# Mutating a minibinder against a crotonase family protein

The target is a crotonase/enoyl-CoA hydratase family protein from Gammaproteobacteria.

Target sequence: MTYSLENSIAILRFDDGKANAVSHAFIDQMMDGLDKAEQEAGAVVVLGREGMFSAGFDLKEIQKGPEAAASLVGRGAAMMHRMFSYPMPLVAGSTGHAIAAGAFMLLASDTRVGASGDFRIGLNETAISMVLPVFGFELARTRLSKRHQTAAVIQAQLFPPEEARDAGFLDHVVDADKVEATCIEAATTLAELPTQVYGAQKRKLRENPLARMAADLN

Starting binder: MEINEEIEILLKEVENGIISIKEAIKRLRDFYSRVQSNYDEESFGILLQAIEAQAIVIEAEGR

Structure prediction before any mutation:
């Protein structure tokens, strides 16, 4: 991850050259970057790499055994709670595929700008005989269009970017080379809102799902 | 133990276009049903999700 601050906008760029897997290192970097930005920025932009936002939890960590898998998912839940409760504008630039925990990070963000292209966005749990974890269910129920919740959650449909916008994973879809600039423009505009009121309004609006997510963290 | 070796084989076959993602998931479920593993059903579900997500990315980029 790289961290940059320009014109009061913090930019967190994740590029592992591969899947941008949500590992312990990814979570550490996200949490540290969000903490740093809270002290010195007016808004945050989170970006992936060309063609990839994130494909979900780190397979290599999960392969260490069931205790490692539970630990990673538990820390992922804490990261999602931090993102969903973040006290200032949080803008995600979905630079490509966003699957499983990748899609949950989009649902946990305020404004989501996606790259057009042949990308898959969504939640695959039902297709693999899994029920969404508590944090994932709260994010999906809160942020997805009611019209699309059956397809996205119950039926495990993965969406191309334009349909993912209609479903509520994204707010805008733009050419891939415009994602970063569009995110920065959105963050700049949102940072002009009074930060304390922005954060208070967000936490009040999201009070019930945040409480249910927090109750499951231990 | 052996499940991690099977995963590596299946992901390589998906990468090389030898099998589909759907076939890889089916074979891994069949493998899990036949061998003893330290993964219970819940933790195996977490493992399978990560594998399918990674296989989706591999197939999309390898096209």
């Amino acid at each position: 991850m790289t961290y940059s601050l320009e014109n009061s906008i913090a930019i967190l760029r994740f590029d592992d050259g591969k899947a941008n897997a949500v590992s312990h290192a990814f979570i550490d970097q996200m949490m540290d970057g969000l903490d740093k930005a809270e002290q010195e920025a007016g808004a945050v932009v989170v970006l992936g790499r060309e063609g990839m936002f994130s494909a979900g939890f780190d397979l290599k960590e999960i392969q260490k055994g069931p205790e490692a898998a539970a630990s990673l998912v538990g820390r992922g839940a804490a990261m999602m709670h931090r993102m969903f409760s973040y006290p200032m504008p949080l803008v995600a630039g979905s630079t490509g595929h966003a699957i499983a925990a990748g899609a949950f990070m989009l649902l946990a963000s305020d404004t989501r700008v996606g790259a057009s292209g042949d990308f898959r966005i969504g939640l695959n749990e039902t297709a693999i005989s899994m029920v969404l974890p508590v944090f994932g269910f709260e994010l999906a129920r809160t942020r997805l269009s009611k019209r699309h919740q059956t397809a996205a959650v119950i039926q495990a449909q993965l969406f191309p970017p334009e349909e993912a916008r209609d479903a509520g994973f994204l707010d805008h879809v733009v050419d891939a080379d415009k994602v970063e600039a569009t995110c920065i423009e959105a963050a700049t505009t949102l940072a002009e809102l009074p930060t304390q009121v922005y954060g208070a309004q967000k936490r009040k609006l999201r009070e019930n799902p945040l409480a249910r997510m927090a109750a499951d963290l231990n | 133990m052996e499940i991690n070796e099977e995963i590596e084989i299946l992901l390589k076959e998906v990468e090389n276009g030898i099998i589909s993602i759907k076939e890889a998931i089916k074979r891994l479920r069949d493998f899990y049903s036949r061998v003893q593993s330290n993964y219970d059903e819940e933790s195996f579900g977490i493992l399978l999700q990560a594998i399918e997500a990674q296989a989706i990315v591999i197939e999309a980029e390898g096209r």

All structures and effects described here come from computational prediction, and real binding may differ.

Step 1. The Leu48→Phe variant was predicted to bind far more weakly than the starting design, the first baseline. Leu48, in the binder's third helix, had rested against target Ile128. With phenylalanine, no reliable binding arrangement emerged, suggesting that the rigid ring fitted poorly there.

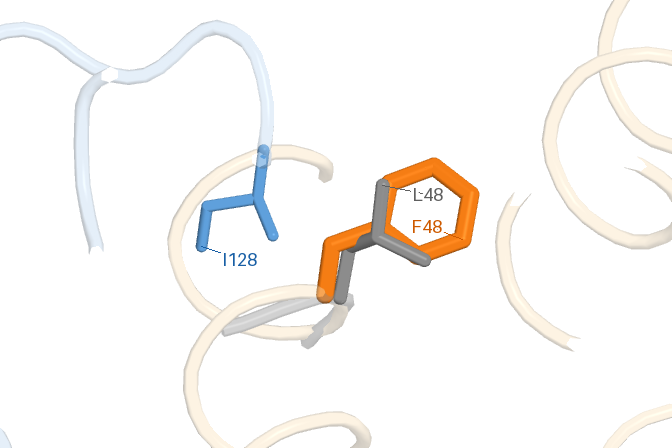
Leu48→Phe beside target Ile128, with the old side chain gray, the new one orange and target residues blue. These views use one predicted model apiece and draw its polar contacts as dashes; the discussion ignores those that don't recur across predictions.

Step 2. Bearing Asn38→Pro, the binder was expected to hold the target more strongly, and it became the baseline. Both residues at this loop position lay against target Pro66, so the contacts did not explain the gain. Proline restricts the backbone and may have steadied the loop.

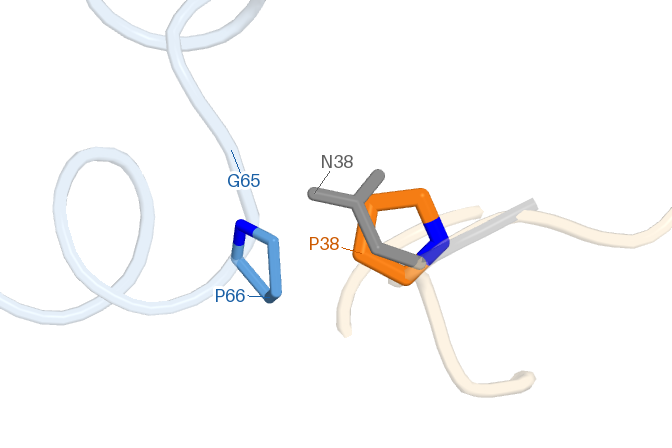
Asn38→Pro with target Gly65 and Pro66.

Step 3. Introducing Ala53→Ser left predicted affinity about the same, and the baseline stood. In the third helix, alanine had only grazed target Ala55, Ile99 and Asn124. Serine hydrogen-bonded to the target's Ala55 backbone and Asn124, but those bonds may merely have repaid the cost of taking a hydroxyl out of water.

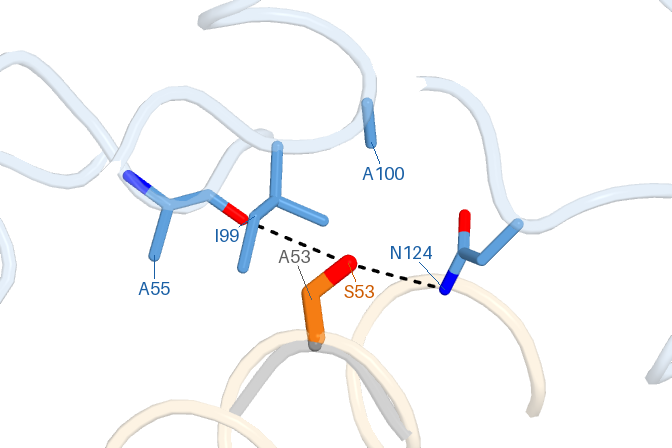
Ala53→Ser among target Ala55, Ile99, Ala100 and Asn124.

Step 4. For Gln49→Asn, the computed verdict was favorable, and the mutation was kept. This third-helix glutamine had touched target Ala100, Glu125, Ile128 and Met130, hydrogen-bonding to Glu125 and, through backbone, to Asn124. Asparagine bonded to both partners while giving up Ala100 and Ile128. The shorter, less flexible amide perhaps made those bonds more cheaply.

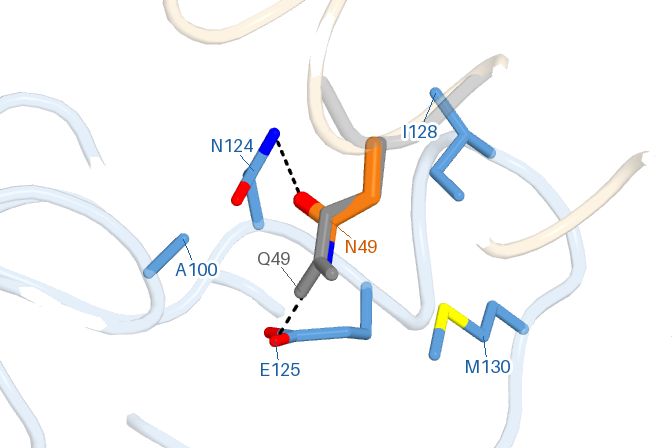
Gln49→Asn with target Asn124, Glu125, Ile128 and Met130.

Step 5. Modelled binding after Glu59→Asp was worse than the baseline's, so glutamate stayed. Late in the third helix, it had formed a salt bridge with target Arg120. Aspartate kept the charge but made no lasting contact, probably because it was too short.

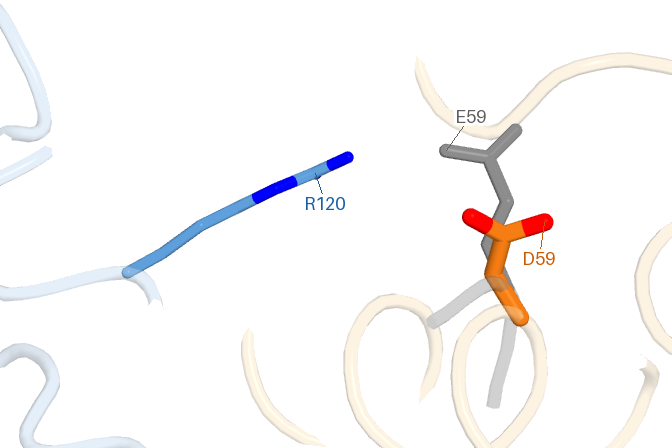
Glu59→Asp near target Arg120.

Step 6. The predicted outlook for Ser43→Tyr with Glu61→Asn was strongly negative, and both were dropped. Early in the third helix, Ser43 had touched target Pro66; tyrosine also reached Ile62, Gly65 and Ala69 and bonded to the Ile62 backbone. Meanwhile, binder Tyr39 lost its bonds to the target's Ile62 and Gln63 backbone, and binder Pro38 left Pro66, suggesting crowding. At the helix's other end, Asn61 forfeited the salt bridge to target Arg49. Either mutation could have been responsible.

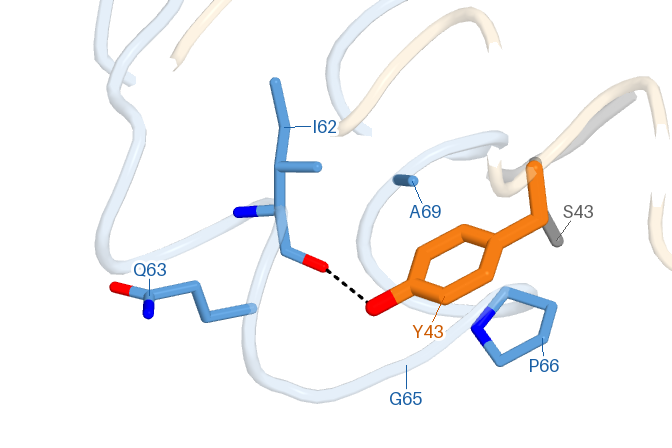
Ser43→Tyr with target Ile62, Gly65, Pro66 and Ala69.

Step 7. Against the baseline, the Val57→Gln variant was predicted to bind more weakly and was set aside. The third-helix valine had leaned on target Met52, and glutamine extended to Lys18 and Ala19 as well. It gained no hydrogen bond, so its polar amide may have suited this spot less than a small hydrophobic group.

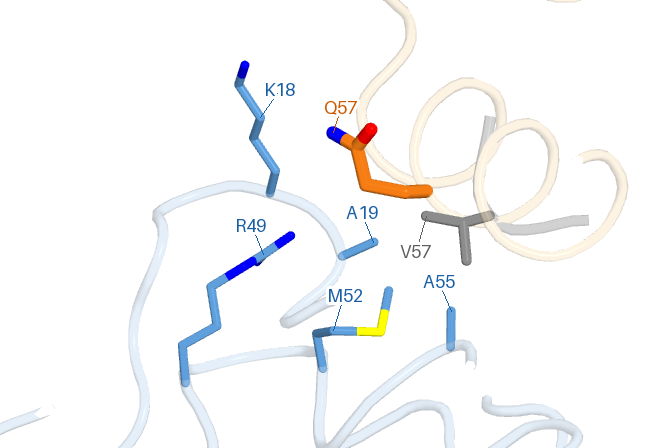
Val57→Gln with target Lys18, Ala19 and Met52.

Step 8. With Ile51→Met, the binder was expected to bind more strongly, making it the new baseline. Methionine, midway along the third helix, touched target Leu59 more lightly than isoleucine had. However, binder Leu47, Asn49 and Ile56 gained contacts with target Gln63, Ile128 and Leu158, respectively. The flexible, unbranched side chain may have let the helix settle better.

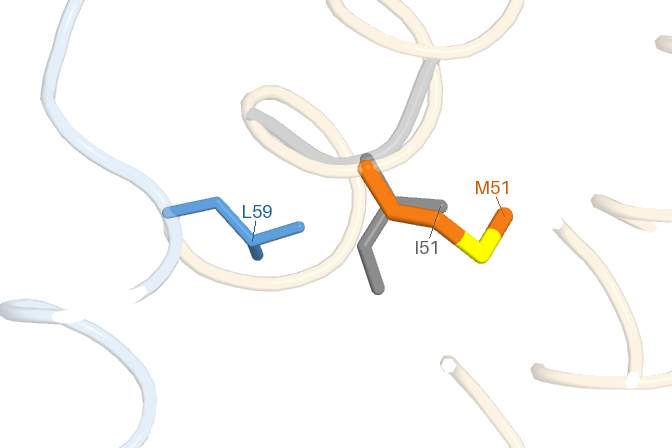
Ile51→Met beside target Leu59.

Step 9. Introducing Glu8→Asn made little difference to computed affinity, and it was not retained. This first-helix glutamate had no persistent partner, and asparagine only brushed target Gln63, consistent with a peripheral position.

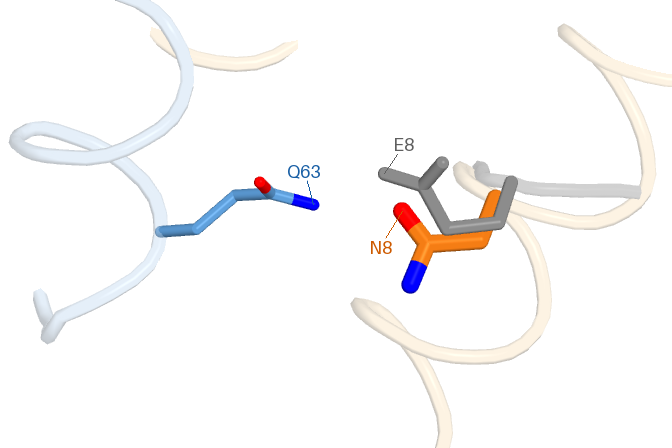
Glu8→Asn near target Gln63.

Step 10. For Ile7→Phe with Ala60→Leu, the predicted verdict was strongly unfavorable, and the baseline held. Ile7, in the first helix, had skimmed target Leu59 and Gln63; phenylalanine pressed against Leu59. Near the end of the third helix, leucine firmed up alanine's light contacts with target His97 and Arg120. The added contacts did not explain the loss, although either larger residue might have strained the fit.

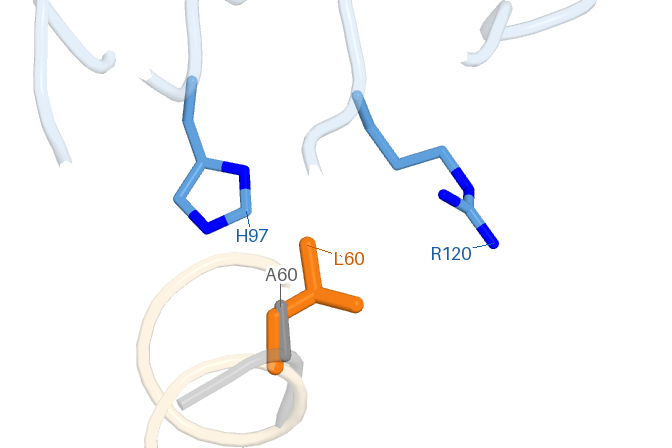
Ala60→Leu with target His97 and Arg120.

Step 11. Modelled binding after Leu47→Phe and Ala50→Lys was far worse than the baseline's, and neither was kept. In the third helix, Leu47 had met target Ile62 and Gln63, and Ala50 had met Leu59. The binder now docked differently, with Phe47 lacking a stable partner and Lys50 against target Ala127. Extra bulk, or a charge facing a hydrophobic surface, could have displaced it.

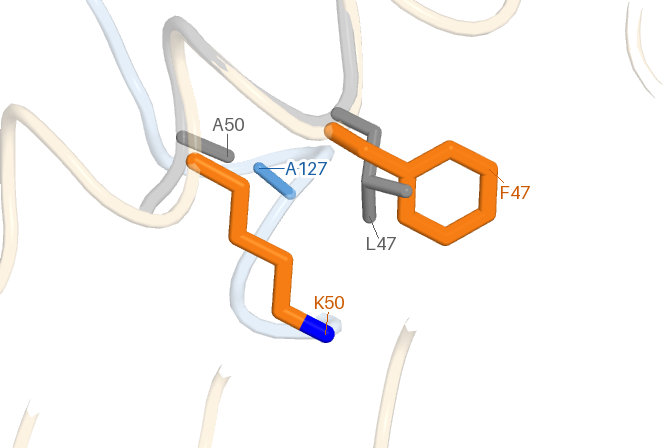
Ala50→Lys and Leu47→Phe with target Ala127, the old binder overlaid on the new pose.

Step 12. The computed outlook for Gln54→Trp with Ile56→Ser, both in the third helix, was very poor, and the pair was discarded. Tryptophan lay against target Leu59, which glutamine had hardly reached. Serine gave up isoleucine's hydrophobic contacts with target Ile99 and Leu158 and just grazed Ala55. Binder Asn4 also lost a hydrogen bond to the target's Gln63 backbone. Lost hydrophobic contact and a bulky ring were both plausible causes.

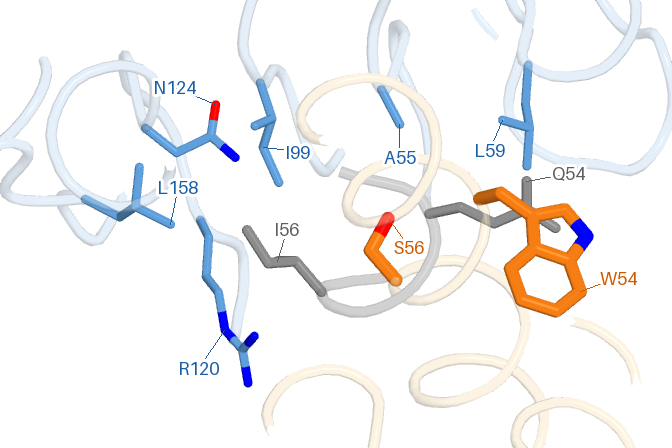
Ile56→Ser and Gln54→Trp with target Ala55, Leu59, Ile99 and Leu158.

Step 13. The variant carrying Tyr39→Phe and Ala53→Gly was predicted to bind about as well as the baseline, which stayed. In the loop, tyrosine had hydrogen-bonded to the backbone of target Ile62, Gln63 and Gly65. Phenylalanine lost those bonds but lay against Gln63, Gly65 and Pro66. Glycine retained only a faint contact with target Ala55. Both changes seemed tolerated, though opposing effects could have cancelled.

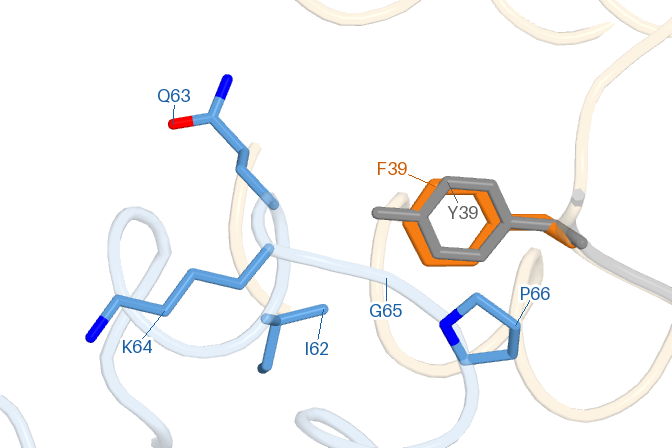
Tyr39→Phe with target Ile62, Gln63, Gly65 and Pro66.

Step 14. Bearing Ala50→Ile, the binder was expected to bind far less strongly, so alanine remained. Isoleucine touched target Phe57 and Ile62 in addition to alanine's partner, Leu59. Although the chemistry matched, the branched side chain was probably too large to let the helix sit comfortably. Limited room would also fit the result with lysine in step 11.

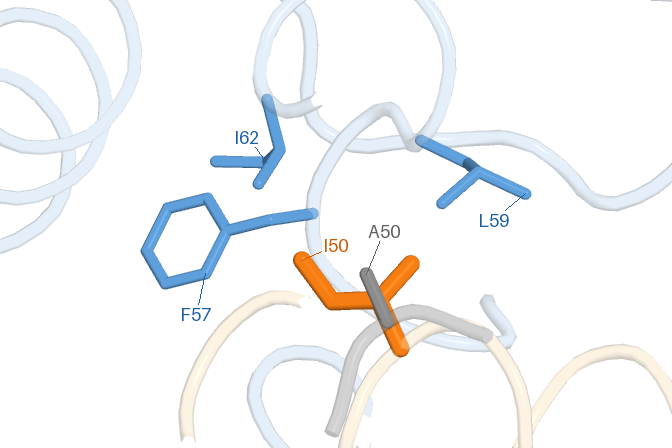
Ala50→Ile among target Phe57, Leu59 and Ile62.

Step 15. Introducing Glu52→Ser and Arg63→Gln raised predicted affinity, and both entered the baseline. In the third helix, serine preserved glutamate's hydrogen bond to target Asn124 but shed its other contacts with Asn124 and Ile128; binder Asn49 lost its own bond to Asn124. At the binder's C-terminus, neither Arg63 nor Gln63 had a lasting partner. Removing a charge from the interface may have helped, but neither mutation was tested alone.

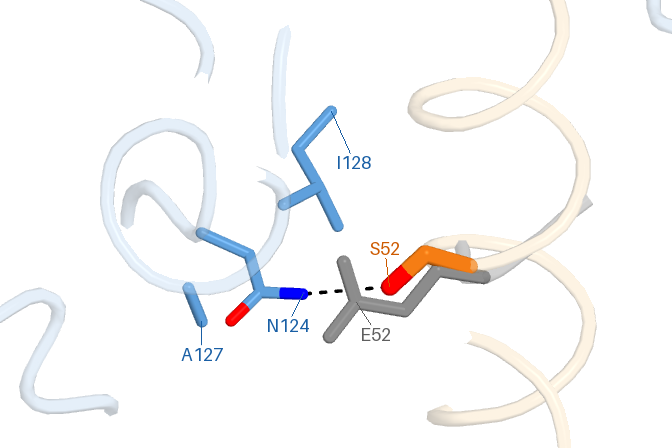
Glu52→Ser with target Asn124, Ala127 and Ile128.

Step 16. For Tyr39→Phe on its own, the computed verdict was neutral, and tyrosine stayed. The backbone hydrogen bonds again disappeared, while the ring covered target Ile62, Gln63, Gly65 and Pro66. This suggested that the hydroxyl was dispensable when the ring remained.

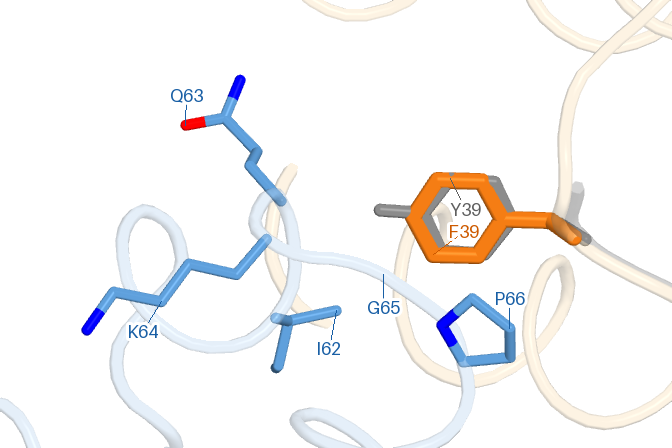
Tyr39→Phe beside the target stretch from Ile62 to Pro66.

Step 17. Modelled binding after Ile46→Val was on par with the baseline's, and isoleucine was retained. Both third-helix residues nestled against target Ile62 and Val73, so the smaller hydrophobic side chain apparently sufficed.

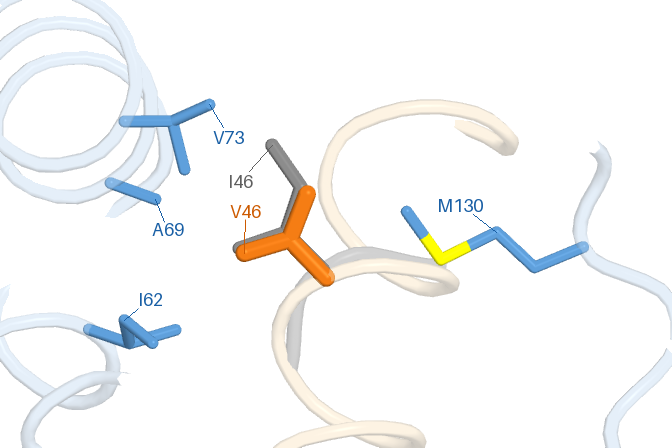
Ile46→Val with target Ile62, Ala69, Val73 and Met130.

Step 18. The predicted outlook for Ile7→Ala was negative, and the baseline was unchanged. Alanine kept a light touch on target Gln63 but lost isoleucine's on Leu59, and binder Leu47 lost contact with target Gln63. Ile7 may have mattered by supporting its neighbors at the interface.

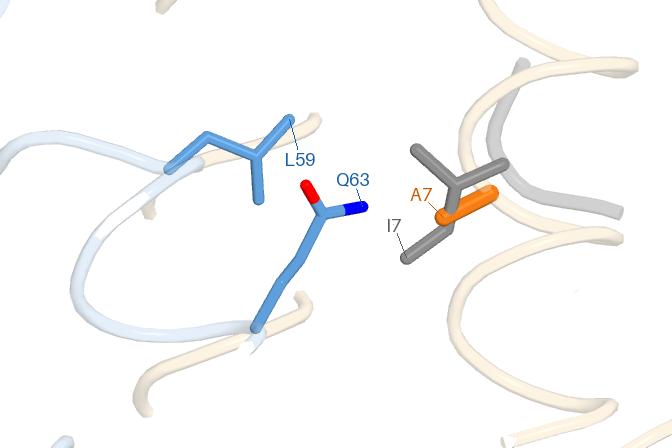
Ile7→Ala near target Leu59 and Gln63.

The best design came from step 15 and carried Asn38→Pro, Gln49→Asn, Ile51→Met, Glu52→Ser and Arg63→Gln. It was predicted to bind far better than the start, with a confidently modelled interface.

Final binder: MEINEEIEILLKEVENGIISIKEAIKRLRDFYSRVQSPYDEESFGILLNAMSAQAIVIEAEGQ

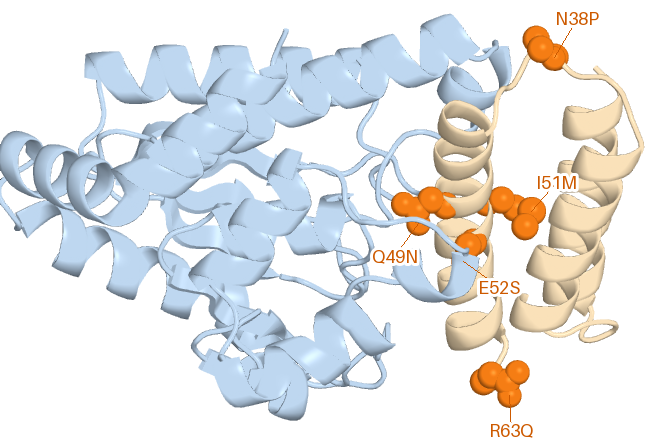
The final complex, with the target pale blue, the binder pale orange and side chains that differ from the start as orange spheres.

The predictions favored an interface carried mainly by the binder's third helix, with modestly sized hydrophobic residues: isoleucine or valine at 46 against target Ile62 and Val73, Leu47 against Ile62, Leu48 against Ile128, Ala50 against Leu59, Ile56 against Ile99 and Leu158, and Val57 against Met52. Methionine was preferred at 51, and small residues were tolerated at 53. Short polar side chains suited the target's Asn124 and Glu125, with asparagine at 49 and possibly serine at 52, while reaching target Arg120 called for glutamate at 59.

Outside that helix, the predictions favored Pro38 and either tyrosine or phenylalanine at 39 beside target Pro66, with Ile7 retained near Leu59 and Gln63. They argued against enlarging binder positions 48 and 50, placing glutamine at 57, or shortening 7 and 59. Bulky residues at 7, 43, 47, 54 and 60 were also suspect, though each was tried only alongside another mutation.